# Tuning an antibody against a mitomycin resistance protein

The target is a bacterial mitomycin resistance protein, or possibly one domain of it: MKKVSAGAEAIWFEEIPNVGKRIAGDFKKLGFFGPQELKGKSPFKLYQKLCKLTRFRHDPCVLDTFMAAVDFMNGAPAKPWWRYTSERKKNYPNI

The starting binder is an antibody Fv: VH: EVQLQESGAELVRPGTSVKMSCKAAGYTFTKFIMGWVKQRPGHGLEWIGDIIPENGSANYNEKFKGKATLTADTSSSTAYMQLSSLTSEDSALYYCARDRDPVNPGSAYWGQGTLVTVSA VL: DIVMTQSPASLSASVGETVTITCRASENINDDVTWYQQKQGKSPQLLVYNADKLGEGVPSRFSGSGSGTQFSLKINSLQPEDFGSYYCQHENYLTETFGTGTKLEIK

The predicted pose of the binder on its target:
């Protein structure tokens, strides 16, 4: 699916950079209907709830992807998810 | 308005089983985890387990594995807990409780409690 | 398993006083603490989530603080309706643990 250049243009989850079919499914599991609902959310709390809803400790790069998606929806330029790994390891070393 | 209505008090004999219910209203039942909590006088609150109604996946406090069985009926928006092999230690008030929202932890909605009394 | 230990186990205070209840976690749990109030004969009610966020409709005289292993619930200007028990709670993706509880009695 084609990616949008700014968060305001996103209608479908898969239009968000870094967000494919699996991550879009994860947002739907979390109860979101569309990309605009991601604005202002905590990526860490989304990751924790996903783990609880699935009874599974997901790979930490899922949190990196959530950080990228939320940052983009909050107005930041698109960045690859691995640009967030350093921040995640600093703030959440135990996941 | 979110409401959790639990089934009525139970007076039961040791060695039997009891099944209680928690009927949900005012929200989409399949979108939230339903938890169960035990309270005996002087023992505070004790988490029993929780269930994901959408797929029936239940998870239990180790102390309650083999004691409690959690199920959910999505067609009636009702969660159930069955307690087996009852002893006097199972005499307690039992709450169902729902998550606050899809992101943040914590149970914001509680049933009124089901009192179970196990008496010889 | 994570253990949540509250102190004090009970306390008495007068209307208008400020009280603080503490909760200690056996390991670092970041801000993953919820506080509940339970009035006698009633179901628990959420007061604070994520350590310091007030639940909906909770009076501003309640406040939560802390991170890591040490957490506090503070009640400013205690009111008669604040009588009851207070519990901290932690959850992760598998389990939930309640604190040992604090009974607050109003003189």
């Amino acid at each position: 699916m084609k990616k949008v250049s700014a968060g305001a243009e996103a209608i479908w989850f898969e239009e968000i950079p870094n967000v494919g079919k699996r991550i879009a499914g994860d947002f739907k599991k979390l109860g979101f209907f569309g990309p605009q609902e991601l604005k202002g959310k905590s990526p860490f709390k989304l990751y924790q709830k996903l783990c609880k809803l699935t009874r599974f400790r997901h790979d930490p790069c899922v949190l990196d992807t959530f950080m990228a998606a939320v940052d983009f929806m909050n107005g930041a330029p698109a960045k690859p998810w691995w640009r967030y790994t350093s921040e995640r390891k600093k703030n959440y070393p135990n996941i | 308005e979110v409401q959790l209505q639990e089934s009525g008090a139970e007076l039961v004999r040791p060695g039997t089983s009891v099944k209680m219910s928690c009927k949900a209203a005012g929200y989409t039942f399949t979108k939230f985890i339903m938890g169960w909590v035990k309270q005996r006088p002087g023992h505070g609150l004790e988490w029993i387990g929780d269930i994901i109604p959408e797929n029936g996946s239940a998870n239990y406090n180790e102390k309650f594995k083999g004691k409690a069985t959690l199920t959910a009926d999505t067609s009636s928006s009702t969660a159930y807990m069955q307690l087996s092999s009852l002893t006097s230690e199972d005499s307690a008030l039992y709450y169902c409780a729902r998550d606050r929202d899809p992101v943040n932890p914590g149970s914001a909605y509680w049933g009124q409690g089901t009192l179970v009394t196990v008496s010889a | 398993d994570i253990v949540m230990t509250q102190s004090p186990a009970s306390l008495s205070a007068s209307v208008g006083e400020t009280v603080t209840i503490t909760c200690r976690a056996s390991e670092n749990i970041n801000d993953d603490v919820t506080w509940y109030q339970q009035k006698q004969g009633k179901s628990p009610q959420l007061l604070v989530y994520n350590a310091d966020k007030l639940g909906e409709g909770v009076p501003s005289r309640f406040s939560g603080s802390g991170s890591g292993t040490q957490f506090s619930l503070k009640i400013n200007s205690l009111q008669p309706e604040d009588f009851g028990s207070y519990y901290c709670q932690h959850e992760n993706y598998l389990t939930e643990t309640f604190g040992t509880g604090t009974k607050l009695e109003i003189k």

The site centers on a helical stretch of the target that displays Lys45, Lys49 and Lys52, followed by a loop carrying Arg55, Phe56 and Arg57. The target's Leu30, Phe32 and C-terminal residues lie around it. Numbering runs sequentially along each chain, without an antibody scheme.

Every structure and binding outcome here comes from computation, and nothing has been measured. Each mutant is compared with the parent sequence, meaning the best design up to that point.

## 1. Heavy-chain Ile33→Thr / Asn104→His

Let's talk about Ile33→Thr / Asn104→His. The pair is predicted to hurt binding.

In CDR-H1, Ile33 rests against the target's Lys52 and Leu53. The smaller, more polar threonine only grazes Leu53, and heavy-chain Ile52 loses its hold on that leucine too. Position 104 in CDR-H3 makes glancing contact either way. Lost hydrophobic packing is a plausible cause, though the two swaps can't be separated.

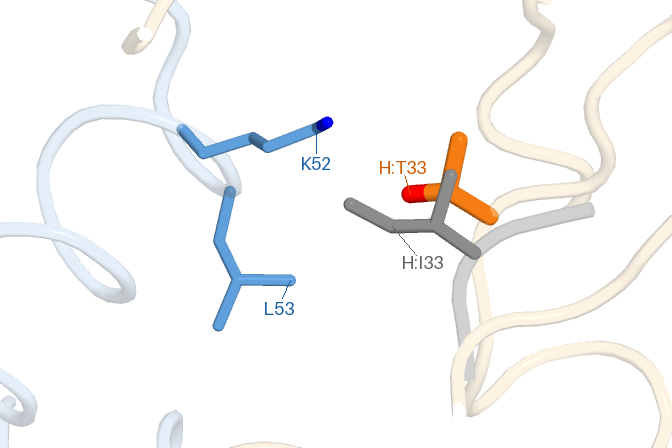
Heavy-chain Ile33→Thr beside target Lys52 and Leu53, with the old side chain in gray, the new one in orange and target residues in blue. In every panel, a dashed line is a polar contact in that particular model; some don't hold up in repeat predictions, and the text doesn't count them.

## 2. Light-chain Asp32→Phe / Tyr93→Gln

There is reason to expect that Asp32→Phe / Tyr93→Gln makes binding much weaker.

In CDR-L1, Asp32 forms a salt bridge with target Lys45 and a hydrogen bond with target Gln48. In CDR-L3, Tyr93 lies across the target's Cys51, Lys52 and Arg55 through Arg57. The mutant gives up both a charge and a broad ring. It has no reliable modelled placement, so its new contacts are unknown.

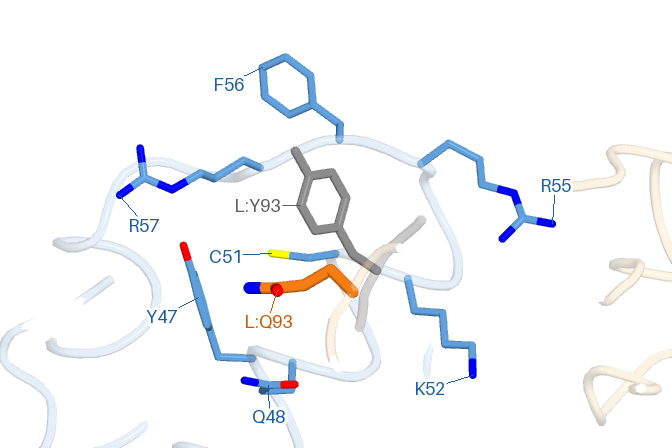
Light-chain Tyr93→Gln with target Cys51, Lys52, Arg55, Phe56 and Arg57.

## 3. Heavy-chain Ser57→Arg / light-chain Asn50→Gln

The predicted binding call for Ser57→Arg / Asn50→Gln is a large loss.

Ser57 in CDR-H2 makes a backbone hydrogen bond with target Arg55, while Asn50 in CDR-L2 hydrogen-bonds to target Lys45 and sits against it. The mutant's position on the target is uncertain. Arginine may be repelled by Arg55, and the longer glutamine may overshoot its partner.

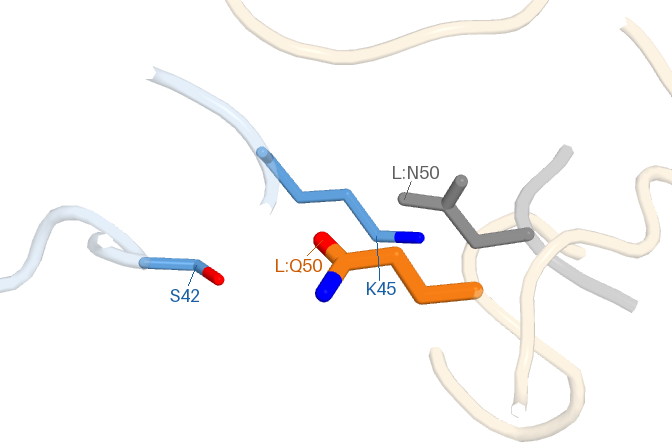
Light-chain Asn50→Gln with target Ser42 and Lys45.

## 4. Heavy-chain Ile51→Trp / light-chain Glu96→Asp

Next is Ile51→Trp / Glu96→Asp, which hurts predicted binding badly.

Ile51 in CDR-H2 only brushes target Arg55, and Glu96 in CDR-L3 forms a salt bridge with target Lys52. No dependable complex emerges for the mutant. Aspartate keeps the charge but may fall short of the lysine, and bulky tryptophan could distort the heavy-chain loop.

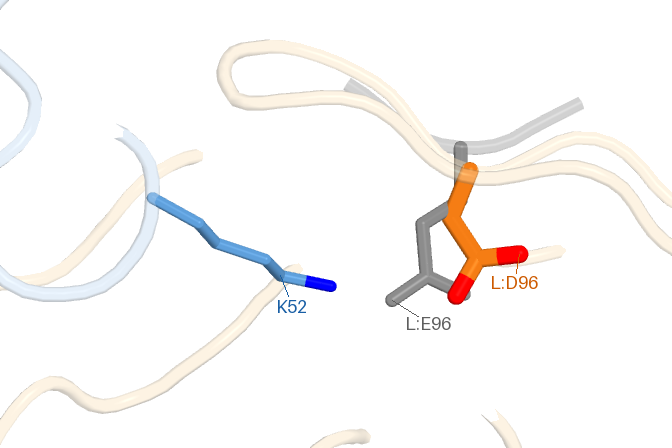
Light-chain Glu96→Asp with target Lys52.

## 5. Light-chain Val33→Leu / Tyr93→Phe

We can expect Val33→Leu / Tyr93→Phe to leave binding about where it is.

Position 33 in CDR-L1 has no lasting target contact before or after. Phe93 keeps the target's Cys51 and Arg57 but no longer packs against Lys52, Arg55 or Phe56. The contacts don't explain why this costs so little, but the result suggests that the tyrosine hydroxyl is dispensable. The parent sequence stays.

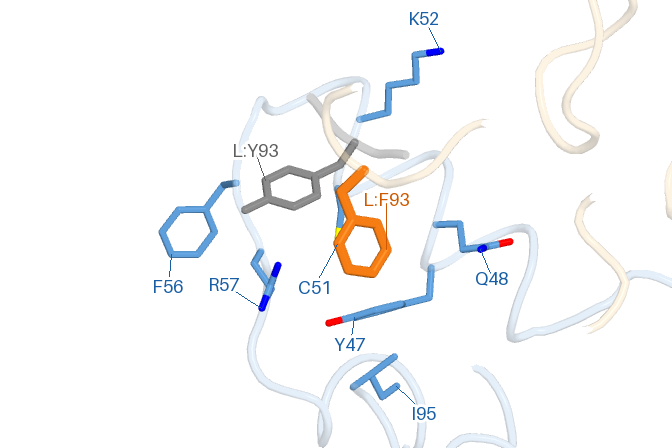
Light-chain Tyr93→Phe with target Cys51, Lys52, Phe56 and Arg57.

## 6. Heavy-chain Asp50→Arg / Val103→Ile

The computed call for Asp50→Arg / Val103→Ile is a large loss of binding.

Asp50 in CDR-H2 holds target Arg55 through a salt bridge and a backbone hydrogen bond. Arg50 loses both and lies against target Lys52 instead. In CDR-H3, Ile103 keeps valine's contacts with the target's Phe32, Lys45 and Leu46, but not Lys41.

Other contacts rearrange, including a new salt bridge from heavy-chain Asp99 to target Lys52. Reversing a charge beside such a positive surface is the likelier problem, although neither swap is tested alone.

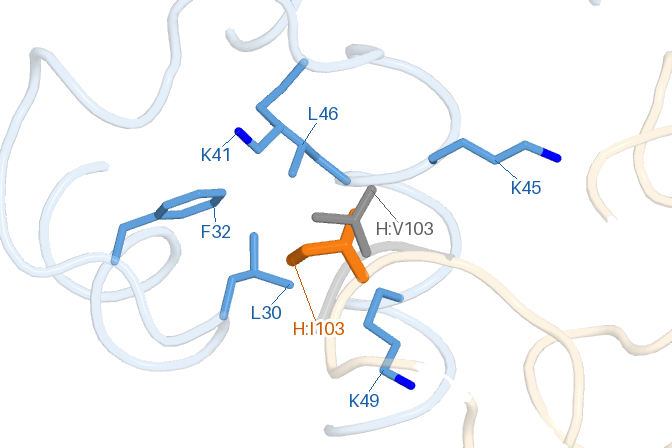
Heavy-chain Val103→Ile with target Leu30, Phe32, Lys41, Lys45 and Leu46.

## 7. Light-chain Tyr93→Trp

Let's talk about Tyr93→Trp. It helps predicted binding.

Tryptophan touches the same target residues as tyrosine: Cys51, Lys52, Arg55, Phe56 and Arg57. Heavy-chain Ser57 also gains a hydrogen bond to target Arg55. The larger ring probably covers this patch more fully, and aromatic faces generally suit the long side chains of lysine and arginine. As the only change, this swap earns the credit, and the mutant becomes the parent sequence.

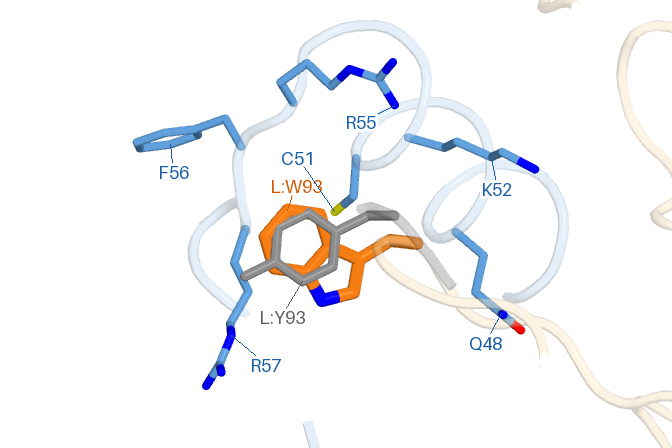
Light-chain Tyr93→Trp with target Cys51, Lys52, Arg55, Phe56 and Arg57.

## 8. Heavy-chain Ile52→Tyr

There is reason to expect that Ile52→Tyr makes binding weaker.

Ile52 in CDR-H2 nestles against the target's Leu53 and Arg55. Tyrosine keeps the leucine contact but loses the arginine. This spot seems to fit a compact, branched side chain better than a long, flat one.

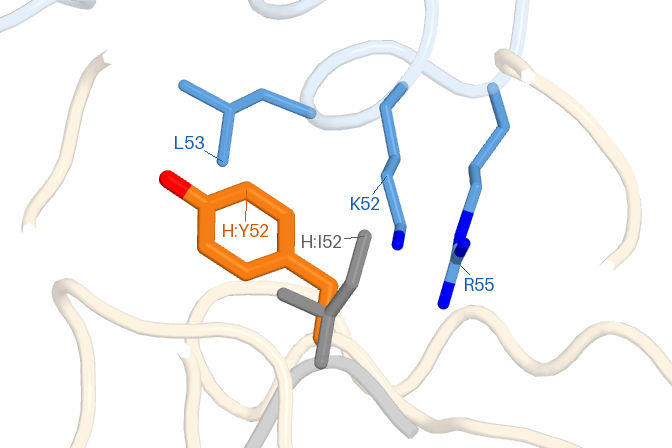
Heavy-chain Ile52→Tyr with target Lys52, Leu53 and Arg55.

## 9. Light-chain Asn30→Tyr / Asp31→Asn

The predicted binding call for Asn30→Tyr / Asp31→Asn is a gain.

In CDR-L1, Asn30 packs only against target Tyr92. Tyr30 extends to the target's Phe44, Pro93 and Ile95 as well, and hydrogen-bonds to the backbone of target Asn94. Next door, Asn31 replaces a salt bridge to target Lys45 with a hydrogen bond, while light-chain Asn50 picks up packing against that lysine.

The new ring suits this largely hydrophobic corner and may well drive the gain, but the swaps arrive together. Both join the parent sequence.

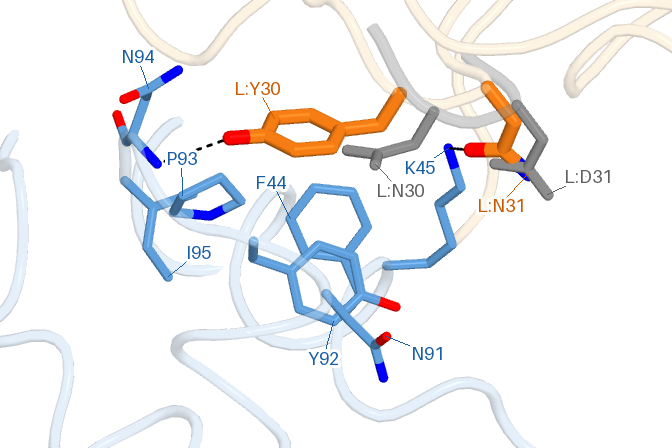
Light-chain Asn30→Tyr / Asp31→Asn with target Phe44, Lys45 and Asn91 through Ile95.

## 10. Heavy-chain Ser57→Gly / Asp99→Gly

Now consider Ser57→Gly / Asp99→Gly. It is predicted to hurt binding severely.

Gly57 keeps the backbone hydrogen bond to target Arg55 but loses serine's other bond to it. In CDR-H3, Gly99 gives up the salt bridge to target Lys49 and has no persistent target contact. Heavy-chain Asp50 also loses its backbone bond with Arg55, and light-chain Tyr30 slips off target Pro93. Missing polar partners and floppier loops could both contribute.

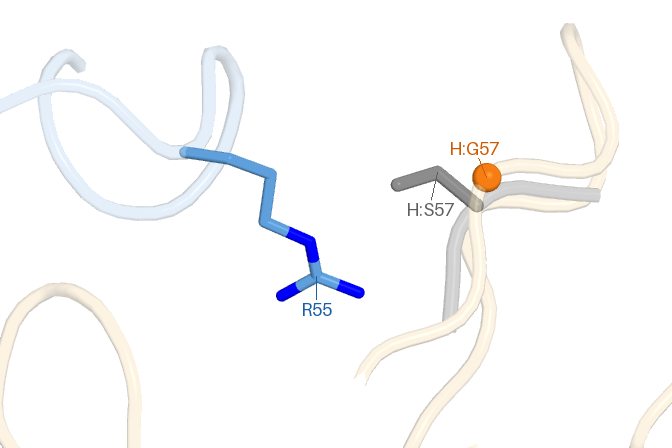
Heavy-chain Ser57→Gly with target Arg55.

## 11. Light-chain Tyr30→Asn / Glu91→Lys

We can expect Tyr30→Asn / Glu91→Lys to make binding far weaker.

One swap removes the ring lying against target Phe44 and the target's C-terminal tail. The other puts a positive charge where Glu91, in CDR-L3, forms a salt bridge with target Lys52. The mutant can't be placed with confidence. Earlier designs dock with Asn30, so the charge reversal is the stronger suspect.

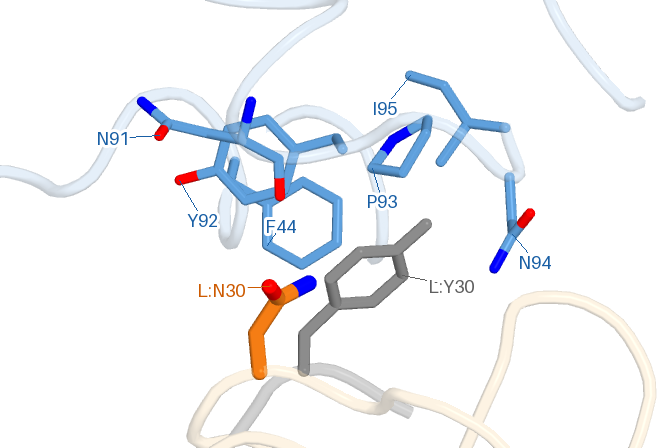
Light-chain Tyr30→Asn with target Phe44 and Asn91 through Ile95.

## 12. Heavy-chain Ile33→Thr / Asp99→Gly

The computed call for Ile33→Thr / Asp99→Gly is a steep loss of binding.

In the parent sequence, Ile33 covers the target's Lys52 and Leu53, and Asp99 pairs with target Lys49. The mutant yields no trustworthy arrangement. Each swap has already appeared in a mutant with weaker predicted binding, which suggests that both original residues matter without showing how much.

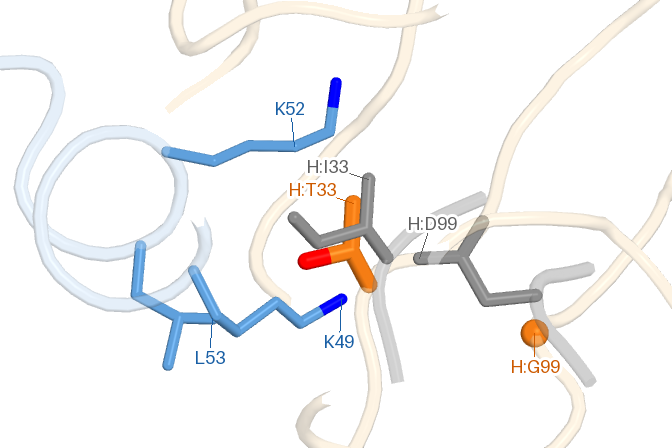
Heavy-chain Ile33→Thr / Asp99→Gly with target Lys49, Lys52 and Leu53.

## 13. Heavy-chain Ala58→Pro / Val103→Ile

Let's talk about Ala58→Pro / Val103→Ile. The pair is predicted to help binding.

Position 58 in CDR-H2 only skims target Arg55 with either residue, though proline may stiffen the backbone. In this parent sequence, Val103 touches the target's Lys45 and Leu46. Ile103 also reaches the target's Leu30 and Phe32, so its extra carbon plausibly fills out that hydrophobic patch.

Neither swap is isolated, but Ile103's presence here points further toward Arg50 as the trouble in mutant 6. Both swaps carry forward.

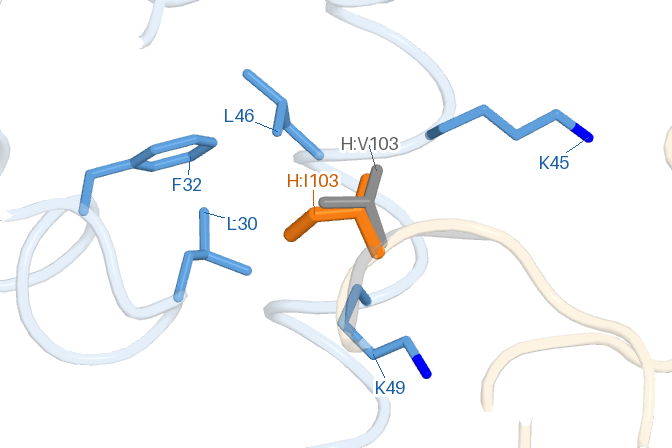
Heavy-chain Val103→Ile with target Leu30, Phe32, Lys45, Leu46 and Lys49.

## 14. Heavy-chain Asp101→Ser / Asn104→Ser

There is reason to expect that Asp101→Ser / Asn104→Ser makes binding weaker.

Both CDR-H3 positions only graze target Lys49 before and after, and position 104 loses a faint contact with target Lys45. Heavy-chain Ile103 trades target Lys45 for Lys41, while light-chain Tyr30 lets go of target Ile95. The direct contacts explain little, so a shifted loop or the missing negative charge may be responsible.

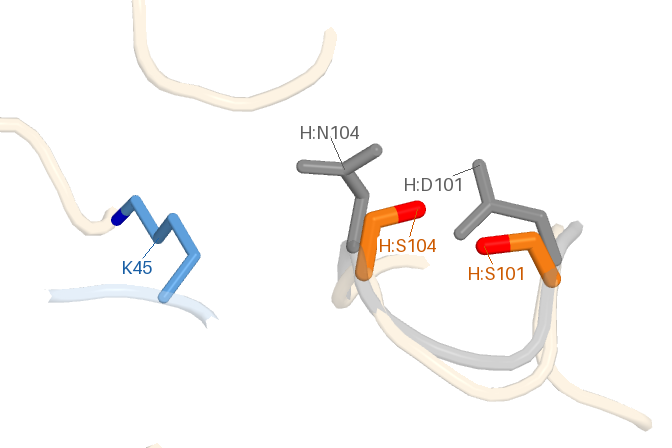
Heavy-chain Asp101→Ser / Asn104→Ser with target Lys45.

## 15. Heavy-chain Ile33→Lys / light-chain Trp93→Tyr

The predicted binding call for Ile33→Lys / Trp93→Tyr is a large loss.

Lys33 gives up isoleucine's packing against the target's Lys52 and Leu53 and brings a positive charge close to target Arg55. Heavy-chain Asp50 loses a salt bridge to target Lys52, and heavy-chain Ile52 comes away from Leu53. Tyr93 touches the same residues as tryptophan but undoes the favorable swap of mutant 7. Both changes probably contribute.

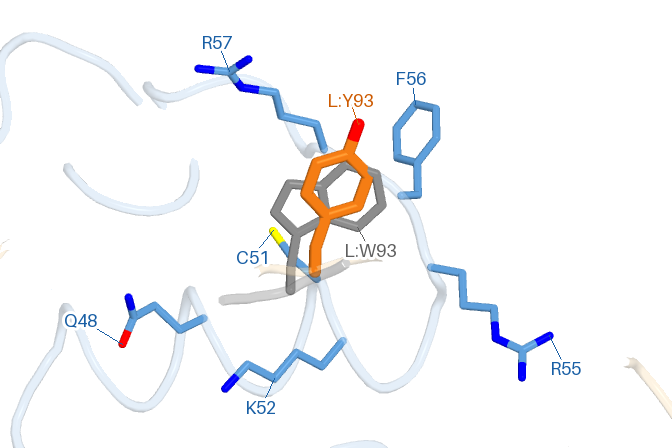
Light-chain Trp93→Tyr with target Cys51, Lys52, Arg55, Phe56 and Arg57.

## What this target wants

The best design is mutant 13, with heavy-chain Ala58→Pro / Val103→Ile and light-chain Asn30→Tyr / Asp31→Asn / Tyr93→Trp. Its interface is modelled with confidence, and its predicted binding is far better than the starting binder's.

Its sequence is: VH: EVQLQESGAELVRPGTSVKMSCKAAGYTFTKFIMGWVKQRPGHGLEWIGDIIPENGSPNYNEKFKGKATLTADTSSSTAYMQLSSLTSEDSALYYCARDRDPINPGSAYWGQGTLVTVSA VL: DIVMTQSPASLSASVGETVTITCRASENIYNDVTWYQQKQGKSPQLLVYNADKLGEGVPSRFSGSGSGTQFSLKINSLQPEDFGSYYCQHENWLTETFGTGTKLEIK

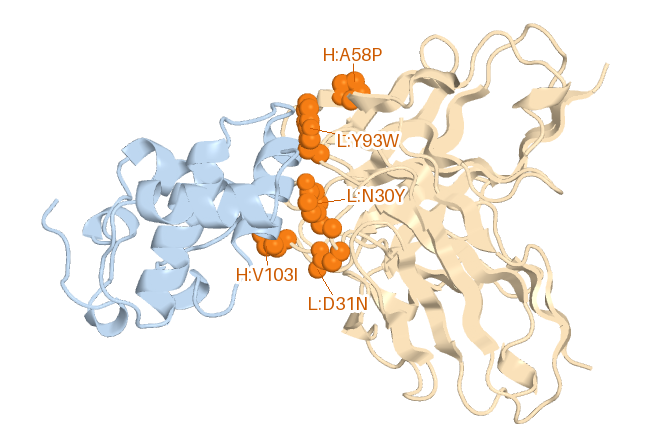
The whole final complex, with the target in pale blue, the binder in pale orange and side chains that differ from the start as orange spheres.

The predictions favor acidic side chains facing the target's positive charges. Heavy-chain Asp50 meets Lys52 and Arg55, heavy-chain Asp99 meets Lys49, light-chain Asp32 meets Lys45, and light-chain Glu91 and Glu96 converge on Lys52. Small polar residues add hydrogen bonds, from heavy-chain Ser57 to target Arg55 and from light-chain Asn31 and Asn50 to target Lys45.

Around that network, they favor aromatic rings on the light chain: tryptophan at 93 for the patch from target Cys51 to Arg57, and tyrosine at 30 for target Phe44 and the tail. On the heavy chain they favor isoleucine, at 33 and 52 against target Leu53 and at 103 against the target's Leu30, Phe32 and Leu46.

The predictions argue against adding lysine or arginine near this positive face, removing or shortening the acids that anchor it, putting a polar residue at heavy-chain 33, and placing tyrosine at heavy-chain 52. Only the preferences at light-chain 93 and heavy-chain 52 rest on single swaps, so the rest are more tentative.